User: The target is inosine-5'-monophosphate dehydrogenase from Methanosarcinales, possibly just one domain, and the binder is an antibody Fv.

Target sequence: MKIKEIMTKDVICCSPDDPVKHVSQLLRENKISGIPVVHDDKVVGIITGKDILKLLEVPEKNTMLWLPSPFEVIEVPIRELINWEEAKHALDDVGIKKASEIMSQPVITASPENSLEAVASKMVKHNVNRIPIVEDGHLVGIITRQNVIAGLSLSDNGNSMDEE

Starting design: VH: EVQLQQSGPVLVKPGASVKISCKASGYTFTKYDMHWVRQSNGKSLEWIGRIEPEKGYTSYKHNFKDKASLTVDKSSSTAYMELHSLTSEDSAVYYCARGSRAYWGQGTTLTVSS VL: QAVVTQESALTTSPGETVTLTCRSSTGAVTKNNYVNWVQEKPDHLFTGLIAGTSYRTPGVPARFSGSLIGDKAALTITGAQTEDEAIYFCALDYNFQWVFGGGTKLTVL

The two are predicted to dock like this:
Amino acid sequence: MKIKEIMTKDVICCSPDDPVKHVSQLLRENKISGIPVVHDDKVVGIITGKDILKLLEVPEKNTMLWLPSPFEVIEVPIRELINWEEAKHALDDVGIKKASEIMSQPVITASPENSLEAVASKMVKHNVNRIPIVEDGHLVGIITRQNVIAGLSLSDNGNSMDEE
Amino acid sequence: EVQLQQSGPVLVKPGASVKISCKASGYTFTKYDMHWVRQSNGKSLEWIGRIEPEKGYTSYKHNFKDKASLTVDKSSSTAYMELHSLTSEDSAVYYCARGSRAYWGQGTTLTVSS
Amino acid sequence: QAVVTQESALTTSPGETVTLTCRSSTGAVTKNNYVNWVQEKPDHLFTGLIAGTSYRTPGVPARFSGSLIGDKAALTITGAQTEDEAIYFCALDYNFQWVFGGGTKLTVL
């Protein structure tokens, strides 16, 4: 089975100049956990909810509720925090950073002609949950761990795999 | 076919400002950055800056931050570079270039002469 | 503040294979540097050859190829022709800014 048969073709992307706030909105609005960063029609990085969460890592005494959608969490747990002003500054600082400042590099990519097994091996080897699919230097799709798992089940059921 | 058509040669006095245009055709103008480069002494190439046409994001080489201003007109698919406070050292051939496919304009000769 | 270095001049003969290199002062050249190769012919005529390390611009003859060799980017001309006599520049991308090499003058005798 080739990746082009099971990959997601309508890839939601962002620019390296986009604010992290915009990237977070794209992740939430499109119900996806990772987004390629594209510049000049080339994949230059990838951003996951984990990458955004790392920006919200507050040292010391904050043990609360820094989930993959930090801007939605703000209204409840932050009002309960001892360090409200510190939390407020951290959230403001996250919103103004650029995608290029937090994206993962180098980008692990694959070809649409690669096999399911080859891509699964890349995911394990590089410890990544999603891989942009590139043909002739251009983004043509994305494959997720969910796509791979669903592709393994296609012999019996043929279910859609695009859940992020 | 991708084409980048630049405005014609310019002769100005020191201290002047000029605006060089680069009209793009044959591709979706907003999908690719427009870069600006100059060639001095006929050999060295120097990157000036780039503009992302959809949202107007710019970045410049540090020594051009006060020298160059990049803009676009999306409706005409045209990129512009305005050069300020010109000196004889700014005399060069200026090119627009699309990054991804290495398409270049024909060049605009700028001569700054007293 | 990377410095990009190319051979200043190379000489080859028609039919020979020649390789031009492009080196970075900051370390090994990688695919994340999105190497571009451009050809300058007389009268300041610039033609893009290779983008993104190895992707040949449409219309560029197949004898031109781009690659990474060791720590350097490379432009290889397989079966050089007399019209390939030109100056060849590489450009490396550092955080979406371009740094050009000094150019290699290729002479074909």
């Amino acid at each position: 089975m080739k990746i082009k048969e099971i990959m997601t073709k309508d890839v939601i992307c962002c620019s390296p100049d986009d604010p992290v706030k915009h990237v977070s909105q794209l992740l939430r609005e499109n119900k996806i956990s990772g987004i390629p960063v594209v510049h000049d029609d080339k994949v230059v990085g990838i951003i996951t909810g984990k990458d955004i969460l790392k920006l919200l890592e507050v040292p010391e005494k904050n043990t609360m509720l820094w989930l993959p959608s930090p801007f939605e969490v703000i209204e409840v747990p932050i009002r309960e925090l001892i360090n409200w002003e510190e939390a407020k500054h951290a959230l403001d600082d996250v919103g103004i950073k650029k995608a290029s400042e937090i994206m993962s590099q180098p980008v692990i990519t694959a070809s649409p002609e690669n096999s399911l097994e080859a891509v699964a091996s890349k995911m394990v080897k590089h410890n990544v949950n999603r891989i942009p699919i590139v043909e002739d230097g251009h983004l043509v799709g994305i494959i997720t761990r969910q796509n791979v798992i669903a592709g393994l089940s296609l012999s019996d059921n043929g279910n859609s795999m695009d859940e992020e | 076919e991708v084409q980048l058509q630049q405005s014609g040669p310019v002769l100005v006095k020191p201290g002047a400002s000029v605006k060089i245009s680069c009209k793009a055709s044959g591709y979706t103008f907003t999908k690719y950055d427009m870069h600006w480069v100059r060639q001095s002494n006929g050999k060295s190439l120097e990157w000036i800056g780039r503009i992302e046409p959809e949202k107007g994001y710019t970045s410049y080489k540090h020594n051009f931050k006060d020298k160059a201003s990049l803009t676009v007109d999306k409706s005409s698919s045209t990129a512009y570079m305005e050069l300020h406070s010109l000196t004889s050292e700014d005399s060069a051939v200026y090119y627009c270039a699309r990054g991804s496919r290495a398409y270049w304009g024909q060049g605009t000769t700028l001569t700054v002469s007293s | 503040q990377a410095v990009v270095t190319q051979e200043s001049a190379l000489t080859t003969s028609p039919g020979e294979t020649v390789t031009l290199t492009c080196r970075s002062s900051t370390g090994a050249v990688t695919k994340n540097n999105y190497v571009n190769w451009v050809q300058e012919k007389p009268d300041h005529l610039f033609t893009g050859l290779i983008a993104g390390t190895s992707y040949r611009t449409p219309g560029v003859p197949a004898r031109f190829s781009g690659s990474l060799i060791g720590d350097k980017a490379a432009l290889t001309i397989t079966g050089a022709q007399t019209e390939d006599e030109a100056i060849y520049f590489c450009a490396l991308d550092y955080n979406f800014q371009w740094v050009f090499g000094g150019g290699t003058k290729l002479t074909v005798l």

How does this design sit on the target?

Model: The predictions give it no dependable position. All structures and binding outcomes here are computed, not measured. H: and L: mark the binder's heavy and light chains, and numbering runs sequentially along each chain.

User: The first round takes H:Lys31 to Glu, H:Tyr57 to Glu and L:Tyr55 to Ala. What happens?

Model: These residues, in CDR-H1, CDR-H2 and CDR-L2, have no known contacts yet. Predicted affinity falls, so the starting design stays. The variant's position is also uncertain, leaving no contacts to explain the drop.

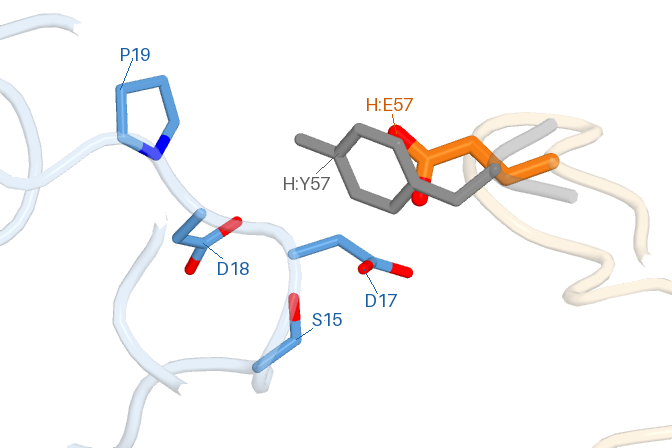
H:Tyr57 to Glu near target Asp17 and Asp18, with the old side chain gray, the new one orange and target residues blue. Only one of the repeated predictions is pictured each time, with dashes for its possible hydrogen bonds; the discussion ignores those that don't recur across predictions.

User: What about H:Asp33 to Thr in CDR-H1, with H:Arg50 to His and H:Lys55 to Asn in CDR-H2?

Model: Their contacts are likewise unknown. This is expected to be a weaker binder and is set aside. Three charges go at once and no clear placement emerges, so the cause stays open.

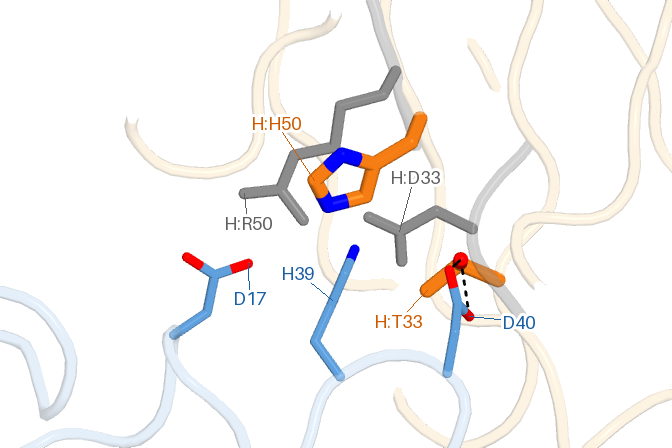
H:Asp33 to Thr and H:Arg50 to His, with target Asp17, His39 and Asp40.

User: And L:Asn32 to Thr, in CDR-L1?

Model: The asparagine has no established partner. The modelled interaction gets stronger, making this the best design so far. The Fv now has a defined position, with the threonine grazing target Gln105, though so faint a contact hardly explains the gain.

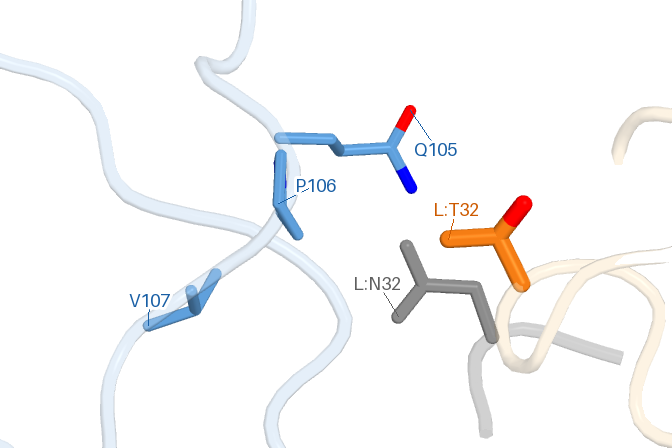
L:Asn32 to Thr, with target Gln105, Pro106 and Val107.

User: H:Ser100, in CDR-H3, rests against target Asp40. What does H:Ser100 to Gly do?

Model: It is predicted to stabilize the complex and is kept. The glycine backbone hydrogen-bonds to Asp40, and L:Tyr55 gains contact with target Asp136. Losing the side chain probably lets the loop bring its backbone closer to the carboxylate.

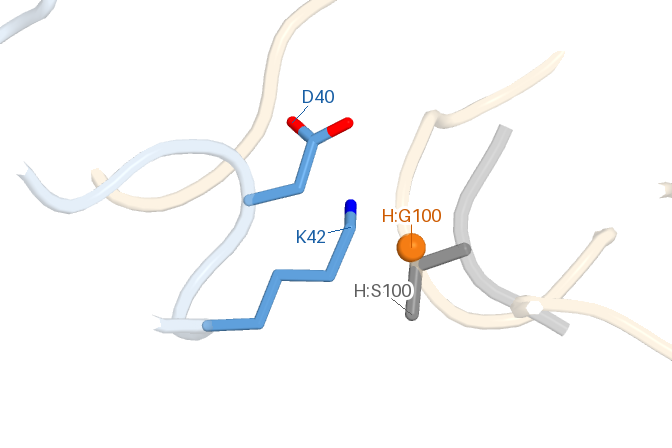
H:Ser100 to Gly, with target Asp40 and Lys42.

User: Next come H:Glu54 to Lys, at a CDR-H2 position without lasting contacts, and L:Tyr55 to Asp, where the ring lies against target Asp136 and Gly137.

Model: Predicted affinity rises, and both edits carry forward. The lysine finds no consistent partner, the aspartate only brushes target Lys42, and H:Tyr32 loses a hydrogen bond to target Asp41. Better charge matching may contribute, but neither edit can be credited alone.

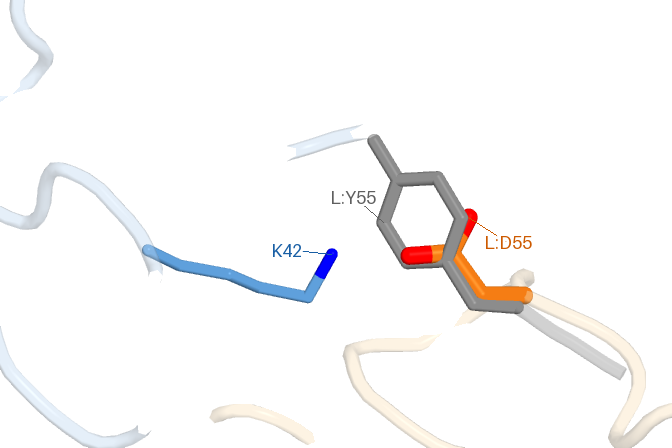
L:Tyr55 to Asp beside target Lys42, with the old binder overlaid on the new pose.

User: H:Tyr32 lies against target Asp40 and Asp41, H:Gly99 skims Asp40, and L:Tyr34 skims target Val44. What about H:Tyr32 to Gly, H:Gly99 to Pro and L:Tyr34 to Gln?

Model: The modelled interaction gets much weaker, and the edits are dropped. The Fv no longer settles reliably. Removing two aromatic rings or stiffening CDR-H3 with proline could be responsible.

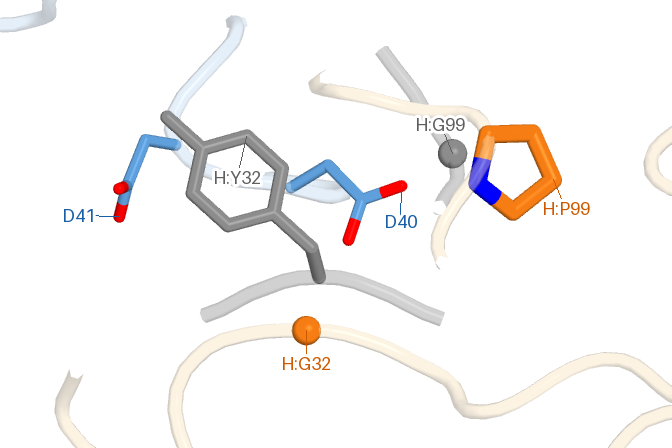
H:Tyr32 to Gly and H:Gly99 to Pro, with target Asp40 and Asp41.

User: And L:Tyr34 to Phe alone, at that light CDR-L1 contact with Val44?

Model: Predicted affinity is about unchanged, so tyrosine stays. Phenylalanine sits more fully against Val44, and the hydroxyl appears dispensable at this stage.

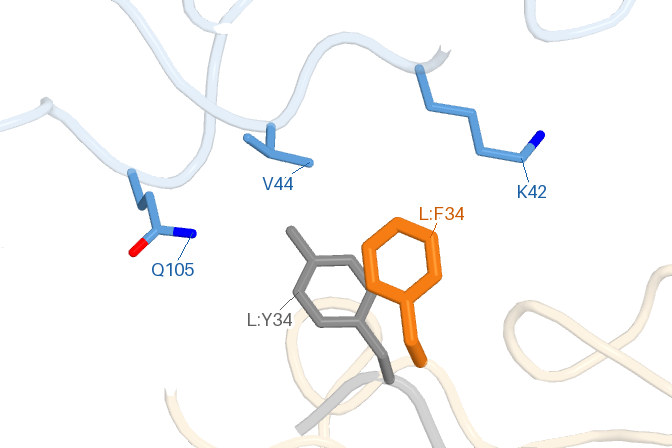
L:Tyr34 to Phe, with target Lys42, Val44 and Gln105.

User: Now H:Tyr32 to His, H:Glu52 to Arg and L:Phe96 to Val. What do the old residues touch?

Model: H:Tyr32 meets target Asp40 and Asp41, H:Glu52 in CDR-H2 grazes target Asp17, and L:Phe96 in CDR-L3 nestles against target Pro16, His39 and Ser100. The variant is expected to be a far weaker binder and is discarded.

It binds in a different pose. The histidine meets target Glu85, the valine meets target Asp92, and the arginine forms salt bridges with target Glu57, Asp92 and Asp93. These apparently cannot make up for the original interface.

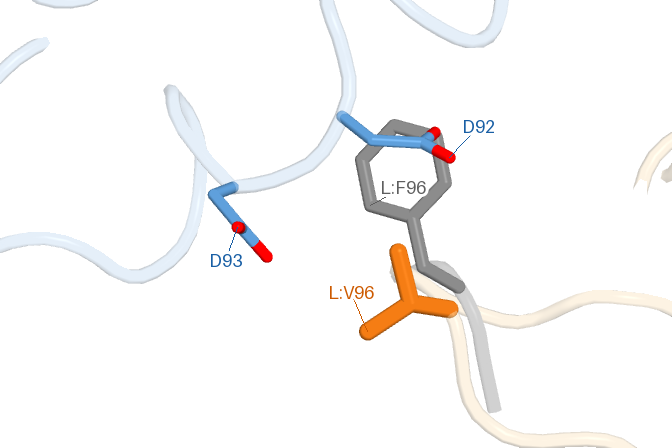
L:Phe96 to Val near target Asp92 and Asp93, with the old binder overlaid on the new pose.

User: What does H:Gly99 to Ala do, where the glycine just reaches target Asp40?

Model: It is predicted to destabilize the complex greatly, so glycine remains. Alanine presses against Asp40, but H:Gly100 loses its backbone hydrogen bond there, and H:Asp33 loses its packing against target His39. Even a methyl group seems to crowd this spot or alter the loop's shape.

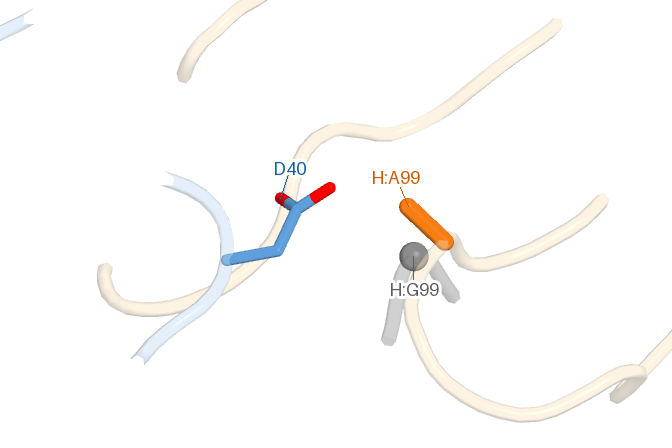
H:Gly99 to Ala, beside target Asp40.

User: How about L:Thr57 to Asn in CDR-L2, with L:Tyr94 to Val and L:Gln97 to Arg in CDR-L3? None holds a lasting target contact.

Model: The modelled interaction gets stronger, and all three join the best design so far. The new residues make no stable contacts either, but H:Lys55 gains a hydrogen bond to target His22, and L:Tyr34 now lies against target Lys42. The benefit may be indirect, through loop positioning, and cannot be assigned to one edit.

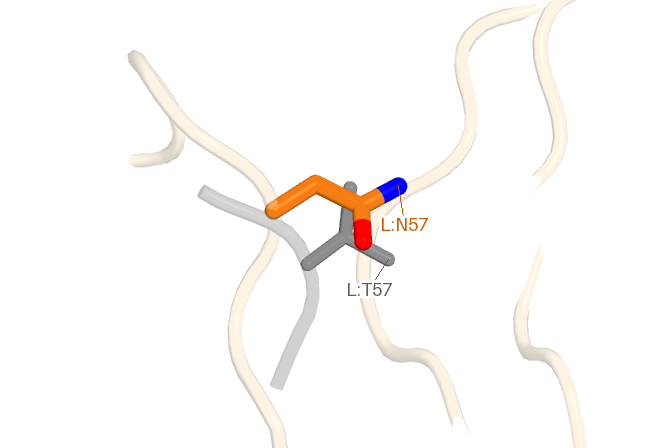
L:Thr57 to Asn, with no target residue close enough to be drawn.

User: Next are H:Gly99 to Gln, at the edge of target Asp40, and L:Asp93 to Asn, where CDR-L3 lightly touches target His39.

Model: Predicted affinity falls sharply, and neither is kept. No reliable pose remains. Given the alanine result, glutamine is the likelier cause, though the lost charge could also matter.

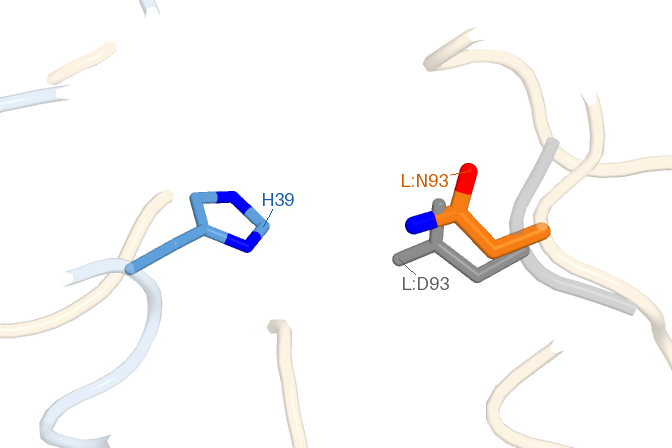
L:Asp93 to Asn near target His39, with the variant overlaid on the earlier pose.

User: L:Tyr34 now hydrogen-bonds to target Lys42, and L:Phe96 contacts target Pro16, His39, Val44, Ser100 and Met103. What about L:Tyr34 to Gly with L:Phe96 to Asn?

Model: A much weaker binder is expected, so both rings stay. The Fv loses its defined position. Asparagine probably fills that largely nonpolar patch poorly, and glycine offers Lys42 no side chain, but their effects cannot be separated.

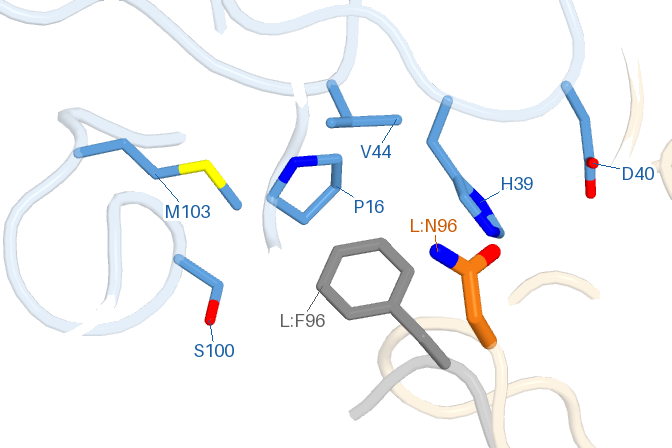
L:Phe96 to Asn amid target Pro16, His39, Val44, Ser100 and Met103, with the variant overlaid on the earlier pose.

User: And H:Glu52 to Leu with H:Gly99 to Asn? The old residues graze target Asp17 and Asp40, respectively.

Model: The pair is predicted to destabilize the complex severely and is rejected. Placement becomes uncertain. This fits a need for glycine at H:99, though leucine may share the blame.

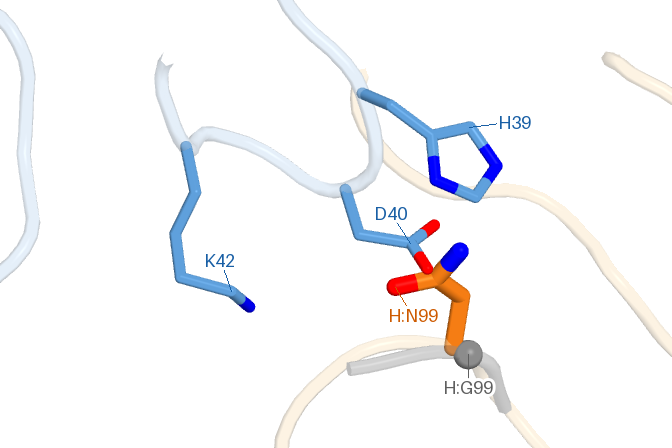
H:Gly99 to Asn near target His39, Asp40 and Lys42, with the variant overlaid on the earlier pose.

User: What about H:Glu52 to Tyr alone, at that faint contact with Asp17?

Model: The modelled interaction gets far weaker, so glutamate stays. No dependable pose survives, which the faint contact does not explain. Glutamate may help organize neighbouring binder residues, a role that tyrosine, leucine and arginine might all fill poorly.

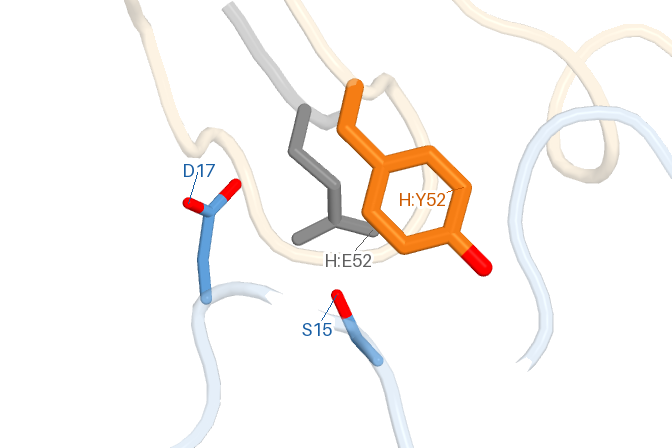
H:Glu52 to Tyr, with target Ser15 and Asp17.

User: Which design is best overall?

Model: The one from round ten, which carries H:Glu54 to Lys, H:Ser100 to Gly, L:Asn32 to Thr, L:Tyr55 to Asp, L:Thr57 to Asn, L:Tyr94 to Val and L:Gln97 to Arg. Its predicted affinity is far above the starting design's, with moderate confidence in the interface.

Final design: VH: EVQLQQSGPVLVKPGASVKISCKASGYTFTKYDMHWVRQSNGKSLEWIGRIEPKKGYTSYKHNFKDKASLTVDKSSSTAYMELHSLTSEDSAVYYCARGGRAYWGQGTTLTVSS VL: QAVVTQESALTTSPGETVTLTCRSSTGAVTKTNYVNWVQEKPDHLFTGLIAGTSDRNPGVPARFSGSLIGDKAALTITGAQTEDEAIYFCALDVNFRWVFGGGTKLTVL

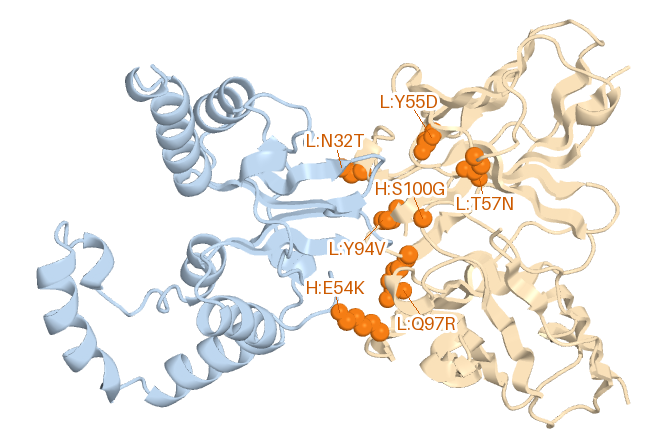
The whole final complex, with the target pale blue, the binder pale orange and side chains that differ from the start as orange spheres.

User: What does this target want from a binder?

Model: The predictions favor positive and hydrogen-bonding side chains facing its acidic loops. H:Arg50 forms a salt bridge with target Asp17, H:Lys55 with Asp18 and H:Lys31 with Asp41, while H:Tyr57 hydrogen-bonds to Asp18.

Target Asp40 takes backbone hydrogen bonds from H:Gly100 and H:Asp33, despite the latter's like charge, and H:Asp33 also hydrogen-bonds to target His39. This close approach appears to suit glycine at both H:99 and H:100.

Aromatic rings supply much of the packing: H:Tyr32 against target Asp40 and Asp41, L:Tyr34 against Lys42, and L:Phe96 in the patch around Pro16, Val44 and Met103.

The predictions favor avoiding any side chain at H:99, keeping H:Glu52, and not shrinking those rings, although the rings are only ever reduced alongside other edits.